Researcher: This site poses a mixed problem. Aromatic rings and leucines want greasy partners, a glycine-rich stretch leaves backbone exposed, and charges of both signs sit close by. How can one small helical protein satisfy all of that? The target is a bacterial DJ-1 family protein, possibly one domain of it, and the binder is a 69-residue minibinder.
Target sequence: MAKVYVFLADGFEEIEALTVVDLLRRAGVDVTTVSITENNLVHGAHGIDVMADILFKDDLSEADMLVLPGGGLGTRNLLDHEGLKDLLIDYEKKGRYLAAICAAPSILGTHGLLKGKRAICYPGFEDKLTGAVVTNDKVVVDGKIITSKGAGTSIEFSLELIKILCGEEASNQILNGIQYQ
Starting binder: RPARDYSRAELIPQVEQQFMLVIFFVDDKEERAEIVEDHRRFRANVRRMSREELVRELEELRRIYERVR

The predicted pose of the binder on its target:
């Protein structure tokens, strides 16, 4: 069973975070939401509050993939978290998947994890994708790095993560089950 | 596209988008906290803001963004 952490900070983008959690759980992925705050209750960018499953802790090394949702404030709060920075770098060294959407690819870029990689982000954040080749696709996969544009591409982003973790047939079953087409 | 070329309805989401950019790009914690509070006030007051007030808000946020980007 694939294991995924989704990180939540005050100001997180609700569509991006919750679509990933919802769709990956439909696919049988073990998804744990992680609050980087002192509180399991995390305040979304548009006023939807979410109870995270756990608080950030030192022993988050067992997952197959880390997912960073966007939001202006939410992304900045994730960027500023030193423990998360160390975890992201550790996962890259271990050859594990790193996924980020909207403003959040700027976290990967700022931490030096996009050098020479194709990537995408929300318009206006491109300068923070340090060393990346910025493309214009809804979802970009380059090796172990997955990036996407924003709230409007959350379903495509999630379906690509499911394809990577569970295979194309599983992803197509989720696509059909949510009435995407 | 200049802020004054937008209608009121177009300006509102433009200001929201610009808040998102500025809040991320401002490194100074105290300045960022002030902008986060400004964003909260904007959301509380936007229904009463004129088109001209929205233009000024967008122009100010763009000025901040260009300074910090």

Modeller: The starting binder mostly answers with helix 1. Its F24 lies against the target's T75, R76, L79, S106, F125 and K128, while its M20 and L21 cover the target's Y122 and F125. Charge pairs frame that core: binder D27 with target R76, and binder R32 with target D80. Binder R43, on helix 2, hydrogen-bonds to the backbone of target A45. All of this is computed: the structures and binding effects we discuss are model predictions, and none has been measured.

Researcher: Take that design as the baseline. How does the M20H/F24Y/Y65L variant bind by comparison, with two mutations on helix 1 and one on helix 3?

Modeller: It is predicted to bind about as well as the baseline, which stays as it is. H20 trades M20's packing on target G72, Y122 and F125 for a hydrogen bond to target H46. Y24 keeps F24's contacts and adds target G72 and a hydrogen bond to S106. L65 loses Y65's hydrogen bond to the backbone of G124. Gains and losses may simply offset, since tyrosine preserves the ring at 24.

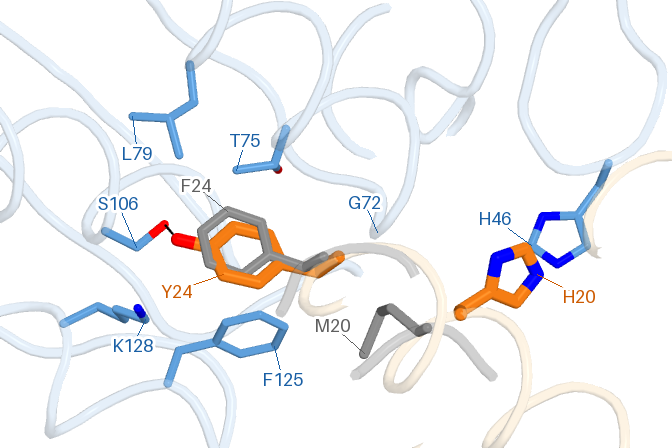
Binder mutations F24Y and M20H near target H46, G72, S106 and F125, with old side chains gray, new ones orange and target residues blue. These views use one predicted model apiece and draw its polar contacts as dashes; the text goes by what most predictions agree on, which may be fewer bonds.

Researcher: Is R43N/R69H, on helix 2 and in the C-terminal loop, likely to make the binder stickier?

Modeller: No, it is likely less sticky, so the baseline stands. N43 loses R43's hydrogen bond to the backbone of target A45, and H69 keeps only a faint contact with target D127 where R69 had a salt bridge. One inference is that shorter or less charged side chains hold these edges poorly, but the pair can't say which loss matters more.

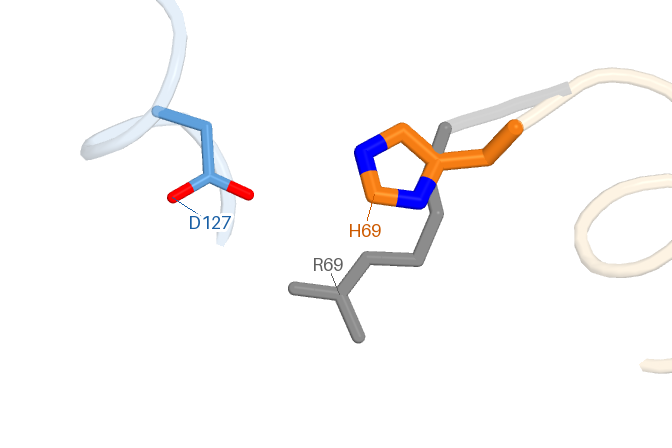
Binder mutation R69H beside target D127.

Researcher: Rate F25L/D27F/R32Q, which spans the end of helix 1, the loop and helix 2: helps, hurts or neutral?

Modeller: Hurts, by a large predicted margin, and the baseline is kept. The model can't place this variant reliably, so its new contacts can't be read. In the baseline, F25 packs on target F125 and K128, D27 pairs with R76, and R32 pairs with D80. Two of the three mutations remove a charge that has an opposite partner on the target, a plausible part of the loss.

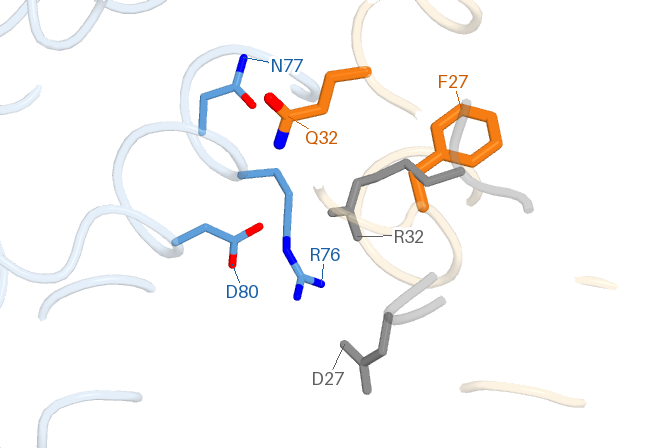
Binder mutations R32Q and D27F, laid onto the earlier design's pose, near target R76, N77 and D80.

Researcher: True or false: F24Q/R43E would outperform the baseline.

Modeller: False; it is predicted to underperform badly, and the baseline doesn't change. Q24 keeps its backbone hydrogen bond to target R76 and gains one to S106, but of F24's packing only F125 remains. E43 swaps the bond to the A45 backbone for one to target H46. Probably a polar chain can't replace a ring against this greasy surface, though R43E may share the blame.

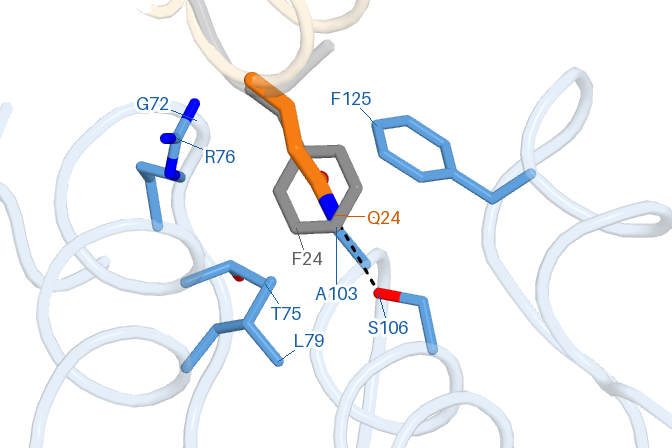
Binder mutation F24Q near target T75, R76, L79, S106 and F125.

Researcher: Then keep position 24 greasy. How does F24L/R32H/R43M bind compared with the baseline?

Modeller: Far more weakly, by prediction, so nothing is carried forward. L24 touches only target F125 and K128 and loses the backbone bond to R76. H32 still packs on R76 but drops the salt bridge with D80, and M43 makes only slight contact with H46. Leucine is smaller than phenylalanine and has no ring, which may explain the lost coverage, but three mutations are tangled here.

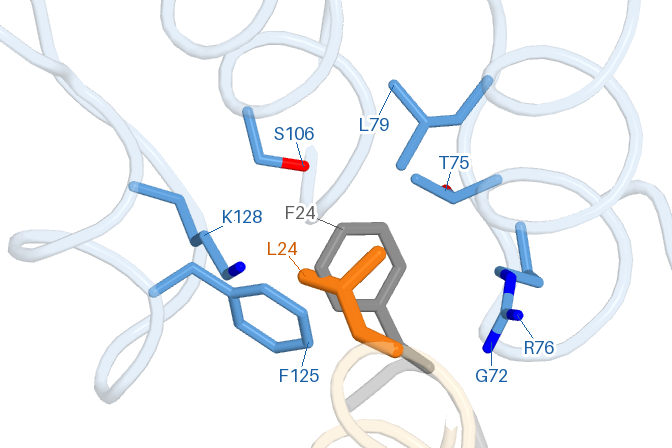
Binder mutation F24L near target T75, R76, L79, F125 and K128.

Researcher: Is E16Q/E60R, on helices 1 and 3, likely to make the binder stickier?

Modeller: No, likely less sticky, and the baseline remains. Neither position has a steady contact with the target before or after. The one visible loss is elsewhere: binder R43 no longer bonds to the A45 backbone. That may contribute, but the contacts don't show why these two mutations would cause it.

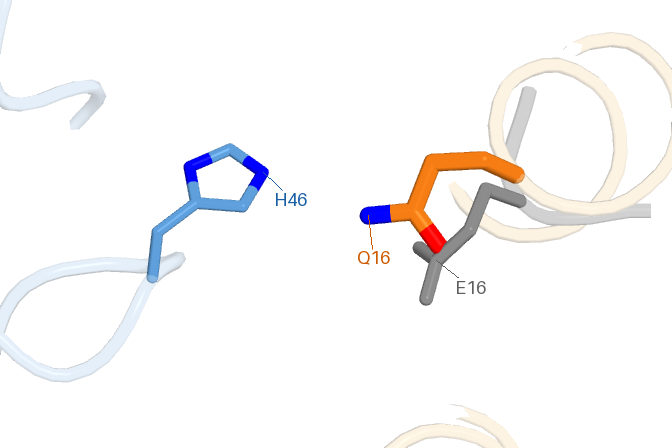
Binder mutation E16Q near target H46.

Researcher: Rate Q17R/M20F/I35L, with two mutations on helix 1 and one on helix 2.

Modeller: Helps, according to the prediction, and all three mutations enter the baseline. F20 keeps M20's contacts with target G72, Y122 and F125 and adds G71, C102 and A103. R17 replaces packing on Y122 with a hydrogen bond to it, while L35, like I35, has no steady contact. The wider reach of an aromatic ring at 20 is a likely contributor, but the credit belongs to the trio.

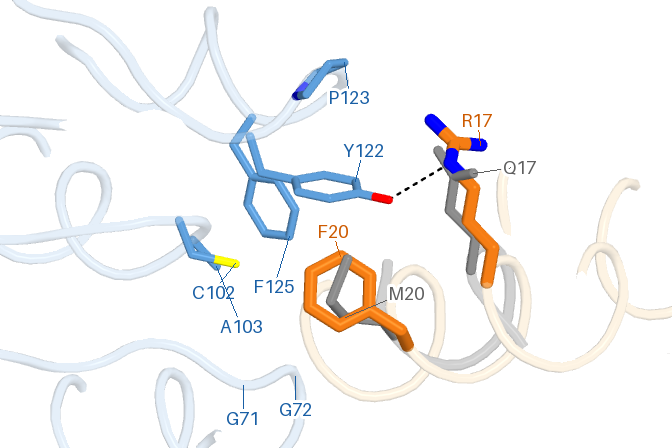
Binder mutations M20F and Q17R near target G71, G72, C102, A103, Y122 and F125.

Researcher: From that new baseline, true or false: I23E/V55I, on helices 1 and 3, would do better still.

Modeller: True; it is predicted to outperform the baseline, and both mutations are carried forward. The contacts don't explain it. E23 packs on target L73 just as I23 did, and position 55 has no steady contact either way. An acid in place of a greasy residue gains no visible partner here.

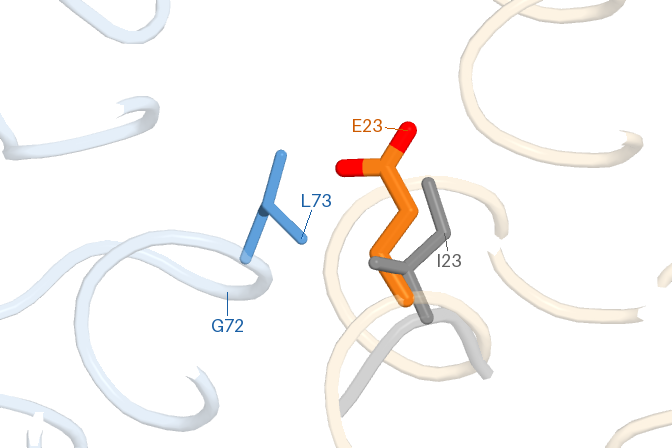
Binder mutation I23E near target G72 and L73.

Researcher: How does R17A/F20Y bind compared with this baseline?

Modeller: Far more weakly, by prediction, so R17 and F20 stay. Yet Y20 keeps every packing contact of F20 and adds a hydrogen bond to the backbone of target G71. At 17, arginine's slight contact with Y122 and P123 shrinks to a slight one with Y122. Those changes look too small for the size of the drop, so the cause remains open.

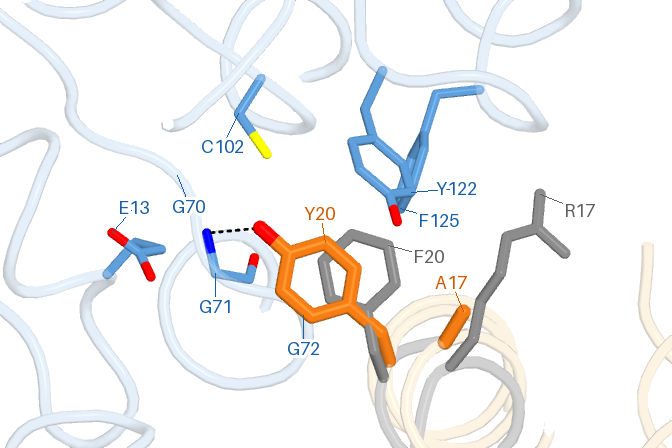
Binder mutations F20Y and R17A near target G71, G72, C102, Y122 and F125.

Researcher: Is P2D/L21F, one mutation near the N-terminus and one on helix 1, likely to make the binder stickier?

Modeller: Yes, likely stickier, and both mutations join the baseline. F21 packs on target Y122 as well as F125, where L21 reached only F125. Position 2 has no steady contact before or after. A ring beside two target rings is a sensible source of the gain, although P2D was never separated from it.

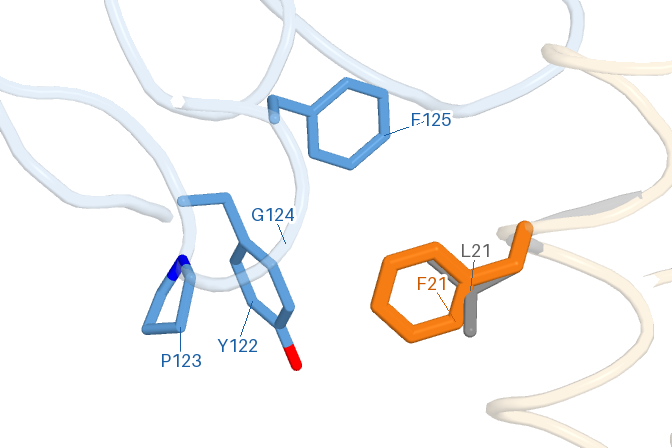
Binder mutation L21F near target Y122, P123, G124 and F125.

Researcher: Rate F24M/R43F against that.

Modeller: Hurts, and heavily, in the prediction; the baseline holds. M24 keeps the backbone bond to target R76 and the packing on G72, T75, R76 and F125, but loses L79 and K128. F43 gives up the bond to the A45 backbone for slight contact with H46. Methionine has no ring to offer, which may matter at 24, but R43F changes at the same time.

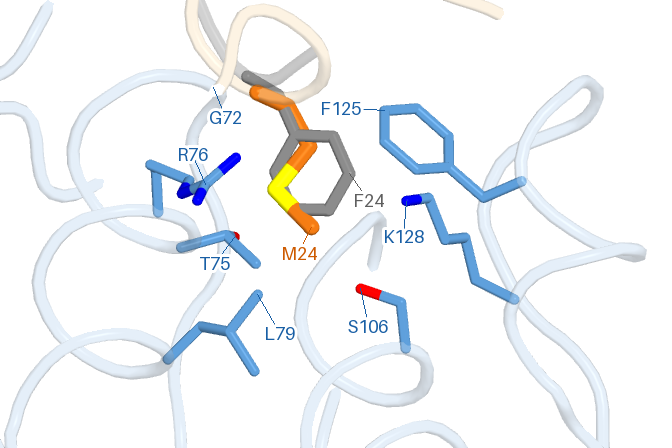
Binder mutation F24M near target G72, T75, L79, F125 and K128.

Researcher: True or false: F20M/F21Y/Y65I, spread over helices 1 and 3, would outperform the baseline.

Modeller: False; the two are predicted to roughly tie, and the baseline is unchanged. M20 keeps target Y122 and F125 but loses G71, G72 and C102. Y21 holds F21's packing and adds a hydrogen bond to the backbone of P123, while I65 loses only a slight contact with G124. The polar gain at 21 may offset the narrower contact at 20.

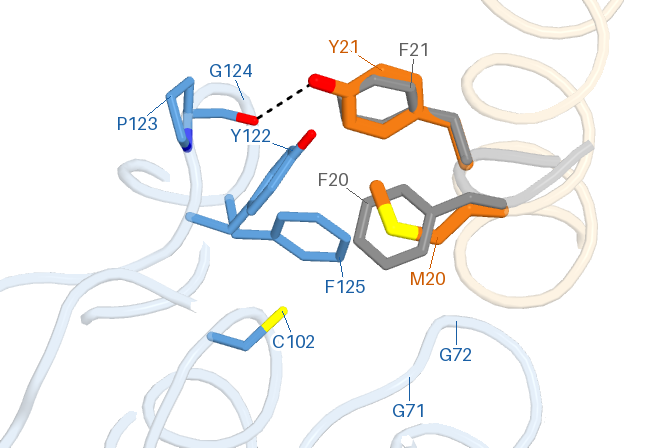
Binder mutations F20M and F21Y near target G71, G72, C102, Y122, P123 and F125.

Researcher: How does E23I/F24M, two neighbours on helix 1, compare?

Modeller: It is predicted to bind far more weakly, so the baseline keeps E23 and F24. I23 packs on target L73 just as E23 does. M24 loses G72, L79 and K128, and binder V26 loses its backbone bond to R76. The visible losses centre on 24, where a flexible chain replaces a ring, but the pair doesn't isolate that mutation.

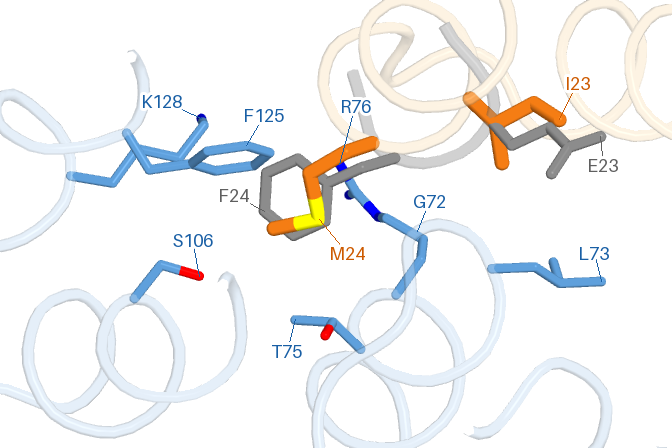
Binder mutations F24M and E23I near target G72, L73, T75, R76 and F125.

Researcher: Is F21W/D27M/R32L likely to make the binder stickier?

Modeller: No, likely far less sticky, and the baseline stays. The modelled pose is too uncertain to read new contacts from. What is at stake is F21's packing on target Y122 and F125 and the salt bridges from D27 to R76 and R32 to D80. Neither methionine nor leucine can form a salt bridge, a likely part of the cost.

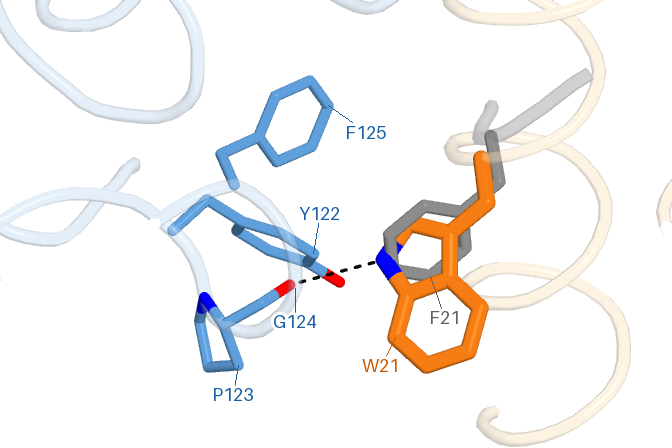
Binder mutation F21W near target Y122, P123, G124 and F125.

Researcher: Rate R17Q/E23V, both on helix 1.

Modeller: Neutral, by prediction, so the baseline doesn't move. Q17 keeps a hydrogen bond to target Y122, as R17 had. V23 packs on L73 and adds G72. With the polar contact at 17 preserved and the greasy one at 23 slightly broader, little is visibly lost.

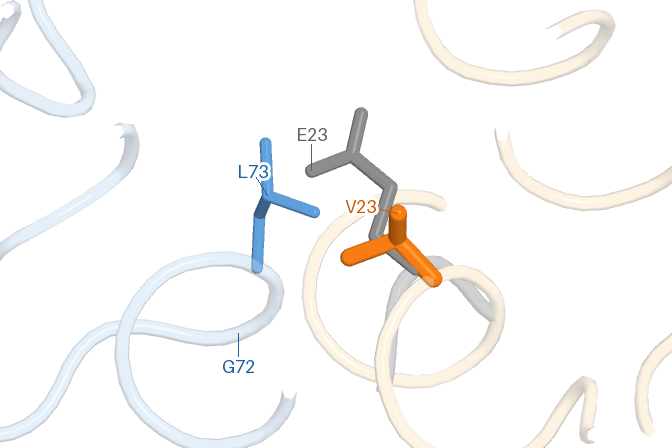
Binder mutation E23V near target G72 and L73.

Researcher: True or false: R17I/D27W, on helix 1 and in the loop after it, would outperform the baseline.

Modeller: False; it is predicted to underperform, and neither mutation is kept. I17 packs on target Y122 but can't hydrogen-bond to it through its side chain. W27 finds no steady contact, so the salt bridge with R76 is gone, as is V26's backbone bond to R76. Losing the negative charge opposite R76 is a reasonable suspect.

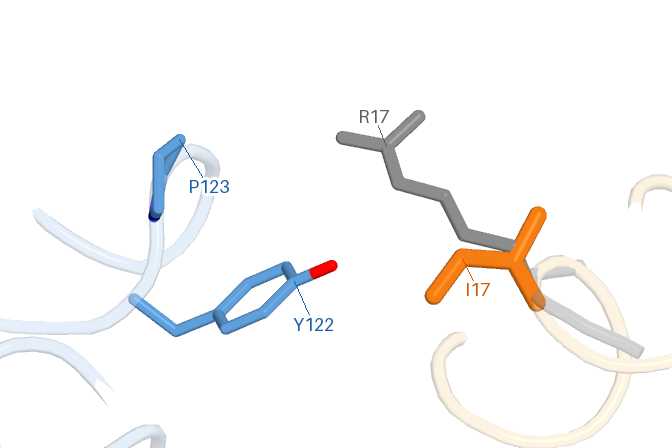
Binder mutation R17I near target Y122 and P123.

Researcher: How does F20T/F24N, again on helix 1, bind compared with the baseline?

Modeller: Far more weakly, by prediction, and the baseline stands. No dependable pose emerges, so the new contacts stay unknown. The baseline's F20 covers target G71, G72, C102, Y122 and F125, and its F24 covers G72 through L79 in part, plus F125 and K128. Two small polar residues in place of two rings probably leave much of that surface uncovered.

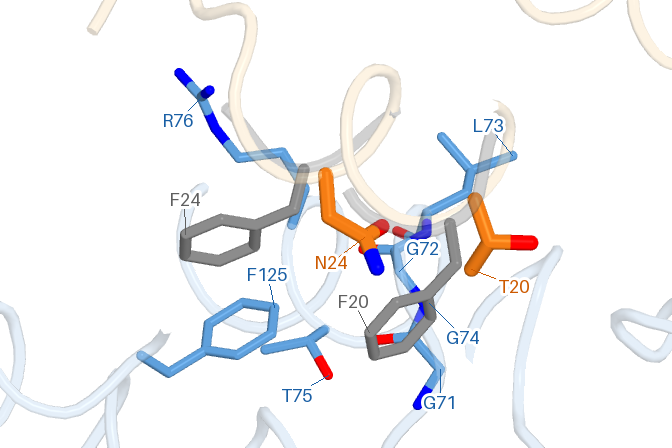
Binder mutations F24N and F20T, laid onto the earlier design's pose, near target G71, G72, T75, R76 and F125.

Researcher: Is F24L/R43I likely to make the binder stickier?

Modeller: No, likely far less sticky, so F24 and R43 remain. L24 keeps the backbone bond to target R76 but loses packing on L79 and K128. I43 has no steady contact, and the bond to the A45 backbone disappears. Leucine's smaller, ringless side chain fits the lost packing, with R43I as a possible accomplice.

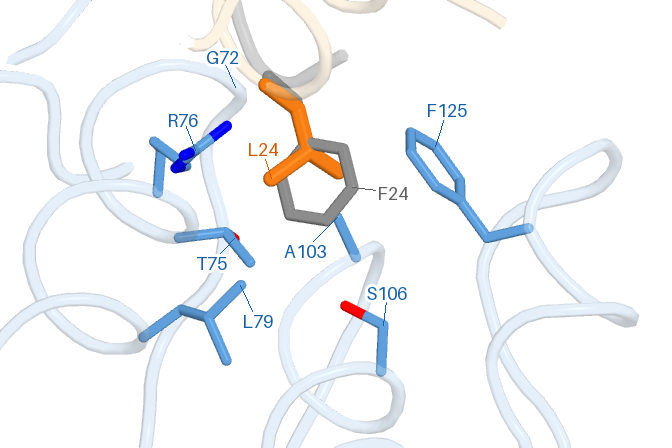
Binder mutation F24L near target G72, T75, R76, L79, S106 and F125.

Researcher: Which design is the overall best, then?

Modeller: The baseline carrying P2D, Q17R, M20F, L21F, I23E, I35L and V55I. It is predicted to bind far better than the starting design.
Final binder: RDARDYSRAELIPQVERQFFFVEFFVDDKEERAELVEDHRRFRANVRRMSREELIRELEELRRIYERVR

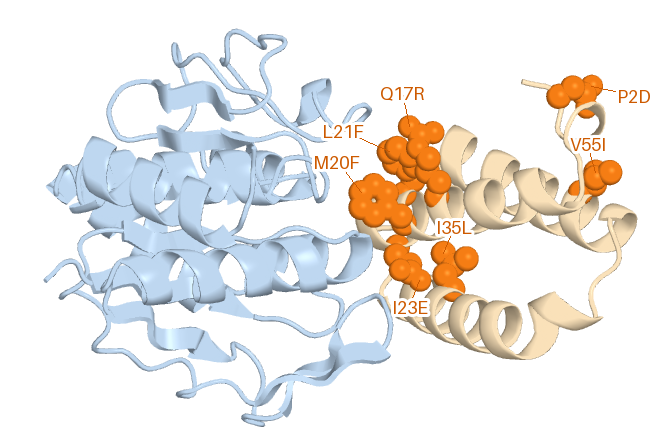
The whole final complex, with the target pale blue, the binder pale orange and the side chains that differ from the start shown as orange spheres.

Researcher: What does this target want from a binder?

Modeller: The predictions favor an aromatic core on helix 1. At 24, keep a ring: phenylalanine serves throughout and tyrosine ties in a mixed variant, while every variant with leucine, methionine, glutamine or asparagine there falls far behind, always alongside another mutation. At 20, phenylalanine belongs to a winning trio, but histidine and methionine appear in ties, so the ring isn't strictly required. Threonine and, less explicably, tyrosine appear there in heavy losses. At 21, phenylalanine looks good and tyrosine tolerable; tryptophan is only seen in a failing triple.

Around that core, the predictions favor charge and hydrogen bonding. Keep an acid at 27 for target R76 and arginine at 32 for target D80, since every variant that replaces either one loses. Keep arginine at 43 for the A45 backbone, with the caution that its replacements always come with other mutations, usually at 24. At 17, arginine or glutamine can bond to Y122, whereas alanine and isoleucine appear only in losing pairs. Position 23 is less settled: glutamate arrives with a gain, yet valine ties. Position 65 seems forgiving, as leucine and isoleucine both appear in ties. Above all, avoid trading the ring at 24 for a ringless side chain, or the charges at 27 and 32 for neutral ones.